Designing a minibinder against a HicA family toxin

The starting design is a helical minibinder of 91 residues that lays its third and fourth helices across a bacterial HicA family protein, the toxin component of a toxin-antitoxin system.

Target sequence: MKSYISREIIKILKDNGWEETGESRGSHHYFVNPDKPESGKVTVPHPRKDIPIATVKAIFKQAGIQF

Starting binder sequence: QRERRILRRLFREQARIFRTEPIERFPALLEEAFRRYGRGLSPETRESAGREVRLQQRLFRRMRRNHPGMSEARVRGFFVRLAADWLEAVQ

In silico complex, binder last:
């Protein structure tokens, strides 16, 4: 079963133009992209060492990233 | 407690700016609001709030640079949503 570290997901988001906002709720961190204003904010649980692939795919689908 | 009230006032002023002011004024007005309200914050909280203001300014400049034809309504909507999320988080 493949899983992902939240730090890796965050790096991919930042490489694709997403910026972390200072907003957080518990362990959830939020990202926005001014080049994609209608995409809304993307949420990543962080820190986490075991994010399921289904969650990873949902994050990247919202961010418009082929993964 | 007092810093929470100060931050709430800062974020309300940011929301007012994004809702009502000309978008070209956003970076300057964000700076003015931070200077006005930041004086009452501890150094650590002021530094954190300053990072958020610089982020907002960077997002605005990037949006205007990369999308000069984007309507003012779309630009405003992005920042109004951002400010609403911040106000909710601080309440």
């Amino acid at each position: 079963m493949k899983s992902y570290i939240s730090r890796e997901i965050i790096k991919i988001l930042k490489d694709n133009g997403w910026e972390e906002t200072g907003e957080s709720r518990g362990s959830h961190h939020y990202f926005v992209n001014p080049d994609k204003p209608e995409s809304g904010k993307v949420t990543v649980p962080h820190p986490r060492k075991d994010i399921p692939i289904a969650t990873v795919k949902a994050i990247f689908k919202q961010a418009g990233i082929q993964f | 407690q007092r810093e929470r009230r100060i931050l709430r006032r800062l974020f309300r002023e940011q929301a007012r700016i994004f809702r009502t002011e000309p978008i070209e004024r956003f970076p300057a007005l964000l700076e003015e609001a931070f200077r006005r309200y930041g004086r009452g914050l501890s150094p650590e909280t002021r530094e954190s709030a300053g990072r958020e203001v610089r982020l907002q300014q960077r997002l605005f400049r990037r949006m205007r640079r990369n999308h000069p034809g984007m309507s003012e309504a779309r630009v405003r909507g992005f920042f109004v949503r951002l400010a609403a999320d911040w106000l909710e988080a601080v309440q």

However plausible they look, all the structures and binding effects here are computed predictions, with no measurements behind them.

The site on the target is mostly loops. Along one stretch, binder residues E52, L55, R58 and W86 meet target E19, T21 and G22. Along another, binder M63, N66, H67, M70, R74, F78, R81 and D85 cover the region from target V32 to K41. Binder L59 and R62 reach both stretches. Each candidate makes its changes to the binder of the running best, initially the starting design, and is judged against it.

1. If we change L to F at position 55, does binding suffer? Yes, predicted binding suffers badly. The leucine, on helix 3, rests against target E19 and T21, while the phenylalanine candidate has no reliable placement on the target. The larger ring may be hard to accommodate in this particular sequence, but there are no new contacts to confirm that. The starting design stays.

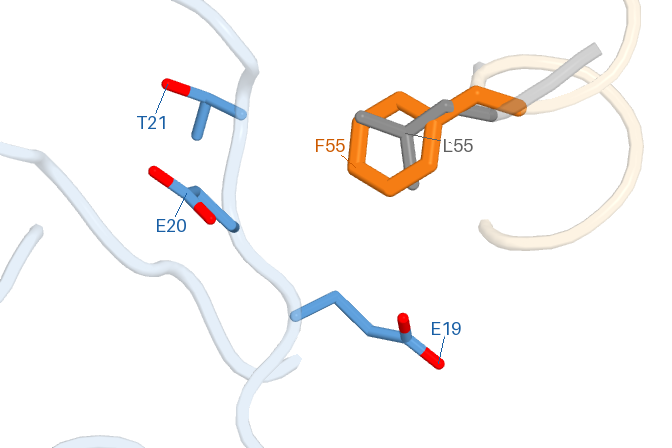
L to F at binder position 55, with the old side chain in gray, the new one in orange and target E19, E20 and T21 in blue. The close-ups each come from a single predicted structure, whose polar contacts are dashed; the text goes by what most predictions agree on, which may be fewer bonds.

2. Is E to L at position 52, together with W to Y at position 86, bad news for binding? No, it is good news: predicted binding rises. On helix 3, E52 hydrogen bonds to the backbone of target G22, whereas leucine only grazes T21 and G22. On helix 4, W86 lies against target T21 and G22, whereas tyrosine lies against T21 and E23 and hydrogen bonds to the T21 backbone. Binder L82 also gains contact with target T21, though L59 leaves target V32 and R81 loses its bond to target P37. A better fit around T21 may explain the gain, but neither change can take sole credit. Both are carried forward.

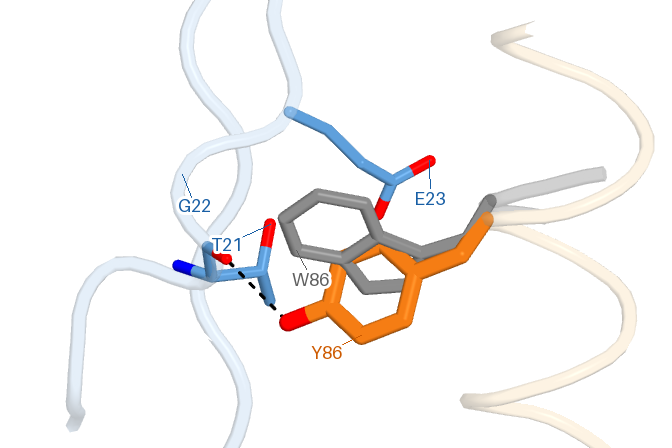
W to Y at position 86, beside target T21, G22 and E23.

3. Does L to R at position 55, with M to F at position 63, improve recognition of the target? No, predicted recognition becomes far worse. In the running best, these helix 3 residues touch target T21 and P34, respectively. With a charge at one position and a rigid ring at the other, the binder cannot be placed with confidence. Either change could be responsible, and neither is kept.

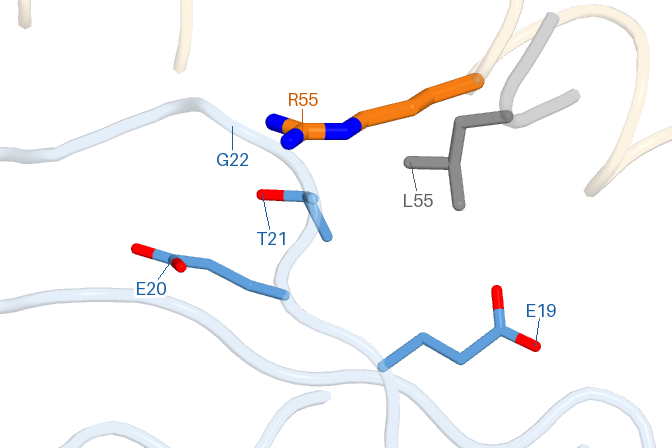
L to R at position 55, beside target E19, E20, T21 and G22.

4. Would binding suffer with L to N at position 55? Yes, it is predicted to suffer greatly. Leucine sits against target T21, while asparagine only brushes E20, T21 and G22. Elsewhere, binder L52, L59 and R81 pick up contacts with target G22, V32 and P37, apparently without making up the loss. The small polar amide is probably a poor substitute for a hydrophobic surface here, and L55 stays.

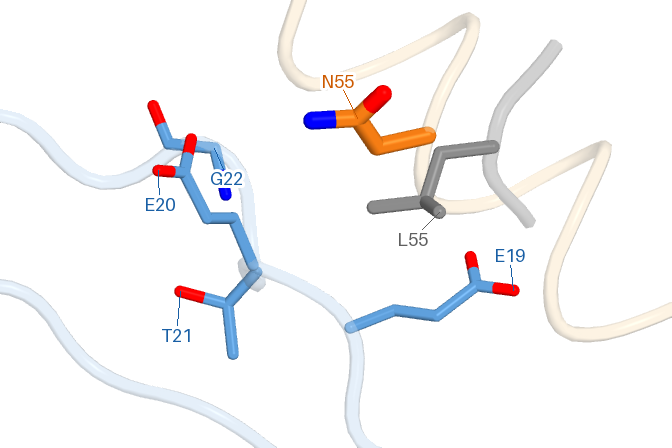
L to N at position 55, with target E19, E20, T21 and G22.

5. Is R to S at position 74 bad news for binding? Yes, modelled binding weakens. The arginine, on helix 4, forms a salt bridge with target E38. Serine is short and uncharged and hardly reaches that glutamate, so the lost charge pair is the likely cause. The running best keeps R74.

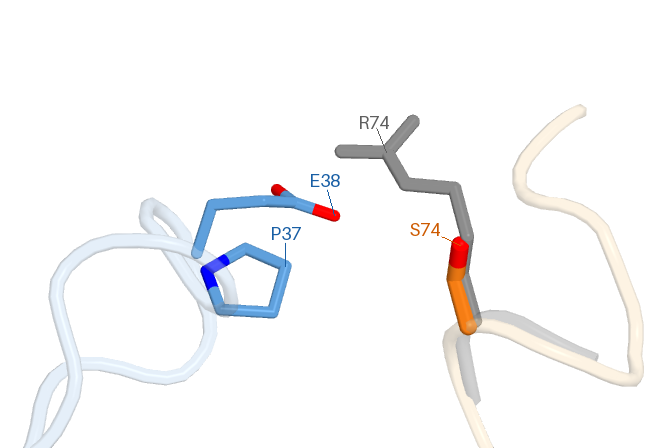
R to S at position 74, near target P37 and E38.

6. Does pairing R to A at position 74 with Y to T at position 86 improve recognition? No, computed recognition falls sharply. Alanine gives up the salt bridge to target E38 and makes no lasting contact. Threonine loses the tyrosine's hydrogen bond and packing at target T21 and only skims E23. Both shorter side chains plausibly loosen helix 4's hold, in unknown shares, and the pair is dropped.

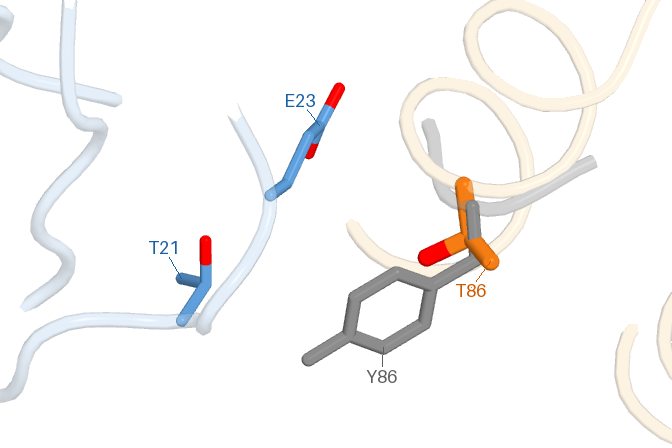
Y to T at position 86, near target T21 and E23.

7. If we change F to I at position 78, does binding suffer? Yes, the prediction is much worse. The phenylalanine on helix 4 spreads across target V32, N33, P34 and P37, and the isoleucine candidate has no dependable bound arrangement. Both residues are hydrophobic, which suggests that this patch needs the reach or flat face of the ring. F78 stays.

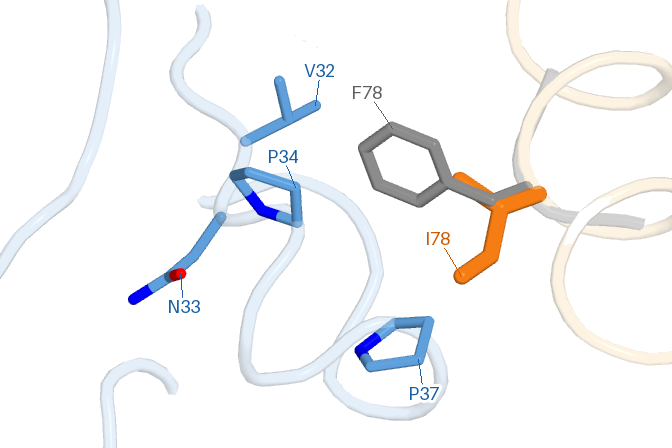
F to I at position 78, with the variant laid onto the earlier design's pose beside target V32, N33, P34 and P37.

8. Is it bad news to combine L to V at position 52 with L to I at position 59? Yes, predicted binding drops steeply. L52 only grazes target T21 and G22, while L59 nestles against target E19 and P34. After the changes, the binder's placement is uncertain. Both new side chains branch next to the backbone, which may suit helix 3 less well, but the contacts cannot settle the cause. Both leucines remain.

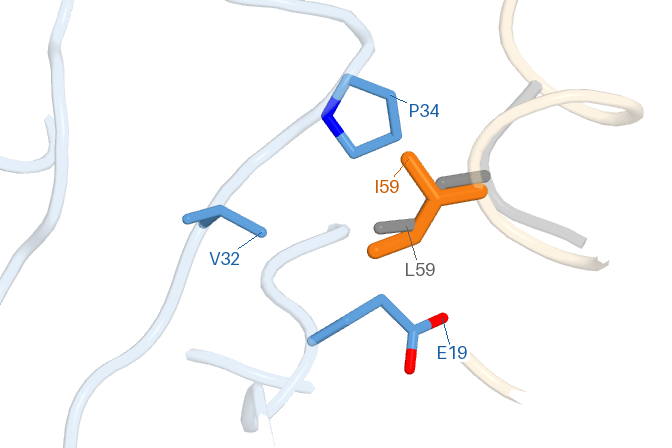
L to I at position 59, with target E19, V32 and P34.

9. Does R to K at position 58 improve recognition of the target? No, predicted recognition is about the same. The arginine on helix 3 forms a salt bridge with target E19, and lysine does too. Either positive side chain seems able to do the job, and the running best is unchanged.

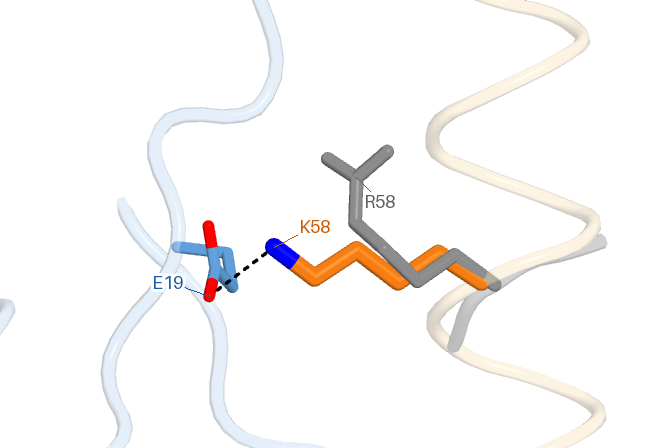
R to K at position 58, beside target E19.

10. Would binding suffer with D to S at position 85? No, it is predicted to improve. The aspartate on helix 4 forms a salt bridge with target K41, but also sits close to the negative charge of target E23. Neutral serine hydrogen bonds to both. Binder L52 also settles against target G22, and R81 regains its bond to the backbone of target P37. Relief from charge repulsion probably outweighs the lost salt bridge. S85 joins the running best.

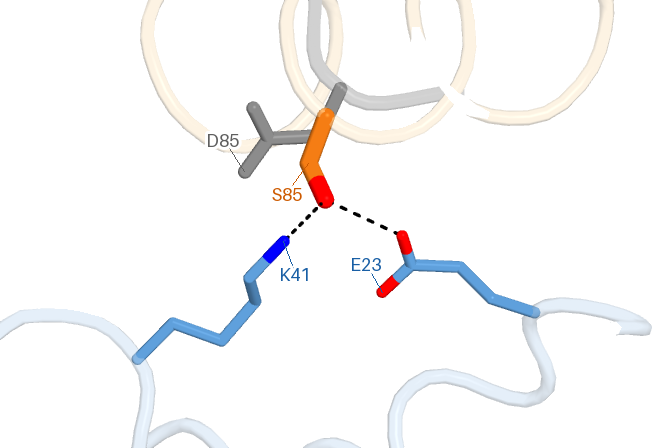
D to S at position 85, with target E23 and K41.

11. Is R to E at position 5, together with L to F at position 55, bad news for binding? No, the prediction is roughly neutral. Position 5, on helix 1, has no lasting target contact before or after. At position 55, the ring extends the leucine's contact with target T21 to E19 and E20. Binder E88 gains a salt bridge with target R25, while L52 slips off target G22. The gains and the loss may offset each other, and neither change is kept.

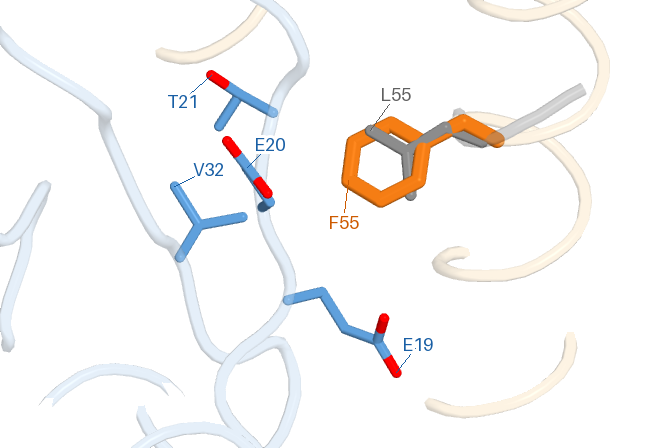
L to F at position 55, beside target E19, E20, T21 and V32.

12. Does L to F at position 55 on its own improve recognition by the running best? No, modelled recognition is essentially unaffected. The ring again covers target E19, E20 and T21, but binder L52 and L82 lose their contacts with target G22 and T21, perhaps cancelling the benefit. The same change is very costly in the starting design, so its effect appears to depend on the surrounding sequence. The running best stays as it is.

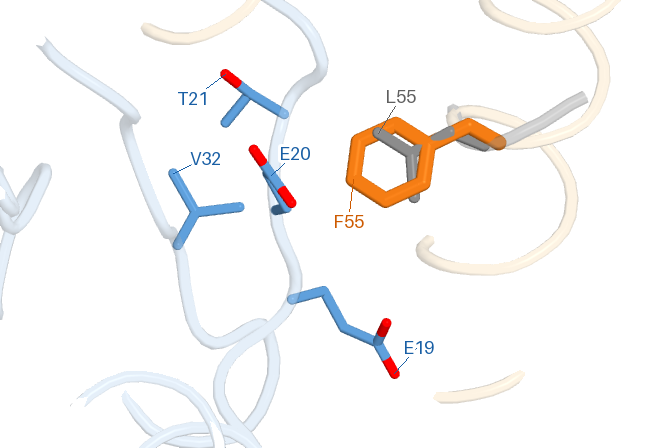
L to F at position 55, shown with target E19, E20, T21 and V32.

13. If we change M to F at position 70 and Y to A at position 86, does binding suffer? Yes, predicted binding suffers severely. M70, in the loop between helices 3 and 4, leans on target P37, while Y86 holds target T21 and E23. No trustworthy complex emerges for the candidate. Alanine cannot supply the tyrosine's ring or hydroxyl, which is a plausible cause, though the loop change may also matter. Both are discarded.

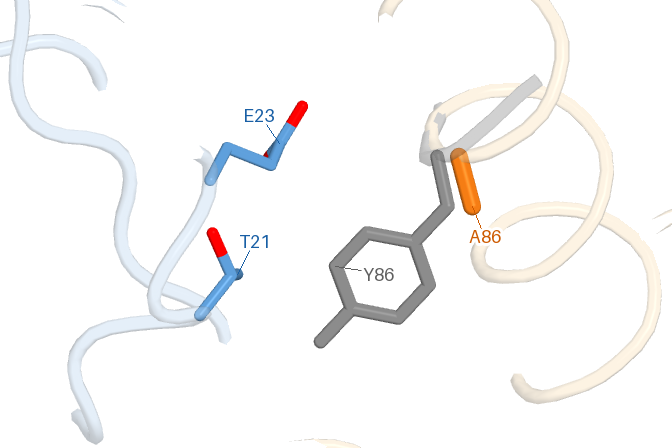
Y to A at position 86, with the variant laid onto the earlier design's pose beside target T21 and E23.

14. Is L to F at position 55, combined with L to M at position 59, bad news? No, binding is predicted to rise. Where L55 touches target T21, the ring now spans E19, E20, T21 and V32. Methionine, one helical turn away, keeps the leucine's contacts with target E19 and P34, and nothing is lost elsewhere. Since F55 alone is neutral in this background, the flexible methionine may help the ring settle, although M59 is not tested alone. This candidate becomes the running best.

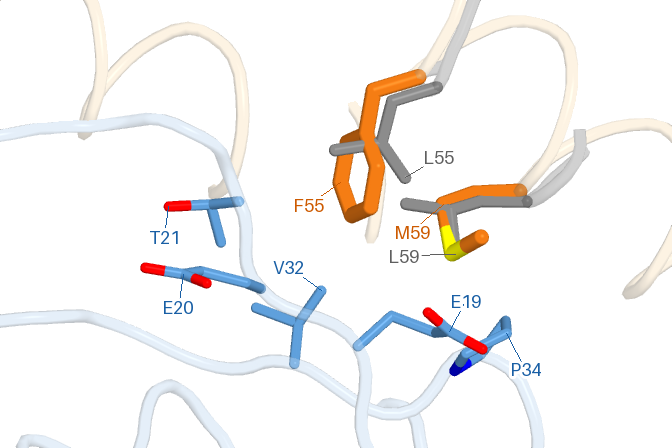
L to F at position 55 and L to M at position 59, with target E19, E20, T21, V32 and P34.

15. Does L to N at position 82, with Y to H at position 86, improve recognition? No, predicted recognition worsens greatly. On helix 4, position 82 shifts from target T21 to V32 and G40. Histidine keeps contact with target E23 but loses the tyrosine's packing and hydrogen bond at T21. Binder L52 and F55 also lose contact with target G22 and E19, and S85 loses its bond to target E23. Together the changes seem to loosen the grip on this whole loop, and neither is kept.

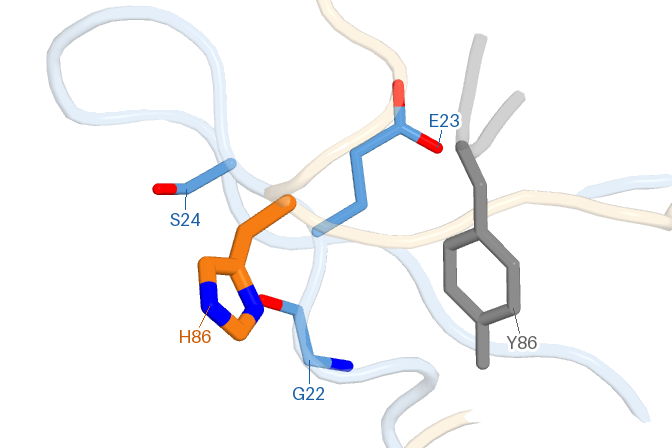
Y to H at position 86, with the old binder laid onto the new pose beside target G22, E23 and S24.

16. Would binding suffer with R to Q at position 74? Yes, it is expected to weaken. Glutamine still reaches target E38, but offers a hydrogen bond in place of the arginine's salt bridge. Taken with the serine result, this suggests that the positive charge itself matters. R74 stays.

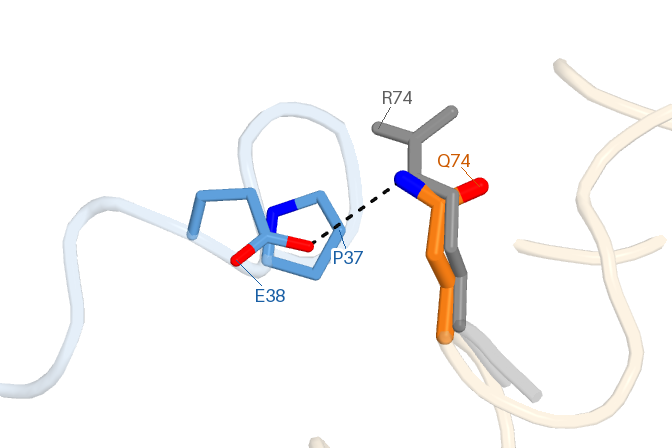
R to Q at position 74, near target P37 and E38.

17. Is changing R to L at both position 62 and position 74 bad news for binding? Yes, computed binding falls a long way. From helix 3, R62 forms salt bridges with target E19 and D35, hydrogen bonds to N33 and the G17 backbone, and rests against G17 and P34. Leucine sustains none of this, and binder N66 also loses its bond to target D35. L74 touches target E38 but cannot pair with its charge. The lost polar network probably matters, though its share cannot be separated from that of position 74. Both arginines remain.

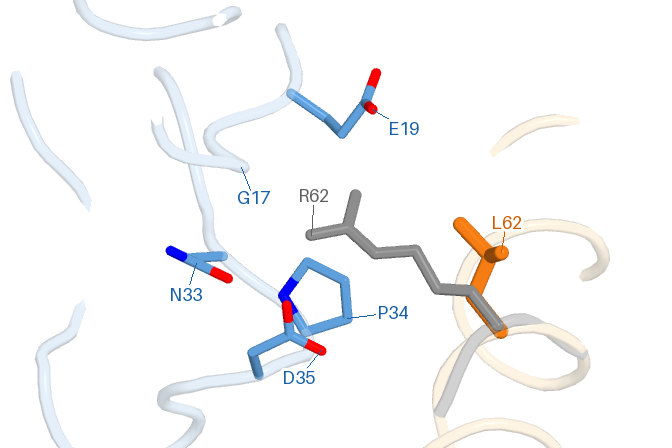
R to L at position 62, with target G17, E19, N33, P34 and D35.

18. Does R to Y at position 74, with R to D at position 81, improve recognition? No, predicted recognition is far poorer. In the running best, these helix 4 arginines engage target E38 and the backbone of target P37, respectively. The candidate finds no convincing position on the target. Removing positive charges and adding a negative one near E38 may be unfavorable, but there are no contacts to check this against. Neither change is kept.

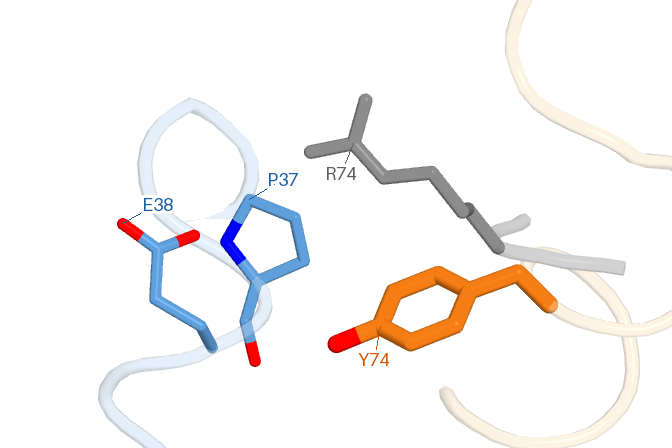
R to Y at position 74, near target P37 and E38.

The best design overall is candidate 14. It carries E to L at position 52, L to F at position 55, L to M at position 59, D to S at position 85 and W to Y at position 86. It is predicted to bind far better than the starting design, and its interface is modelled with confidence.

Final binder sequence: QRERRILRRLFREQARIFRTEPIERFPALLEEAFRRYGRGLSPETRESAGRLVRFQQRMFRRMRRNHPGMSEARVRGFFVRLAASYLEAVQ

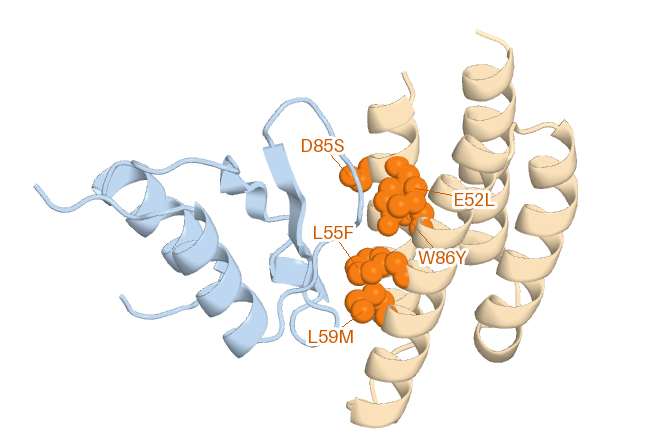
The whole final complex, with the target in pale blue, the binder in pale orange and the side chains that differ from the start as orange spheres.

Against this target, the predictions favor a hydrophobic center of the right shape. Binder F78 covers target V32, N33, P34 and P37, with M63 and M70 adding contact at the prolines. F55 and M59 together link that patch to the target's E19 to T21 stretch, although the ring at position 55 depends on its surroundings. Nearby, L52 and L82 rest on target G22 and T21, and Y86 supplies both an aromatic surface and a hydrogen bond to the T21 backbone.

Around that center, the predictions favor positive or polar partners for the target's acidic residues: R62 between target E19 and D35, N66 and H67 at target D35, and R74 at target E38. Position 58 accepts either arginine or lysine. Position 85 faces the opposite charges of target E23 and K41, and does better with a small, neutral hydrogen bonder.

The predictions argue against a polar residue at position 55, isoleucine in place of the ring at 78, a neutral residue at 74 and aspartate at 85. With less certainty, because the evidence comes from paired changes, they also argue against shrinking Y86, branching next to the backbone at positions 52 and 59, and giving up the arginines at 62 and 81.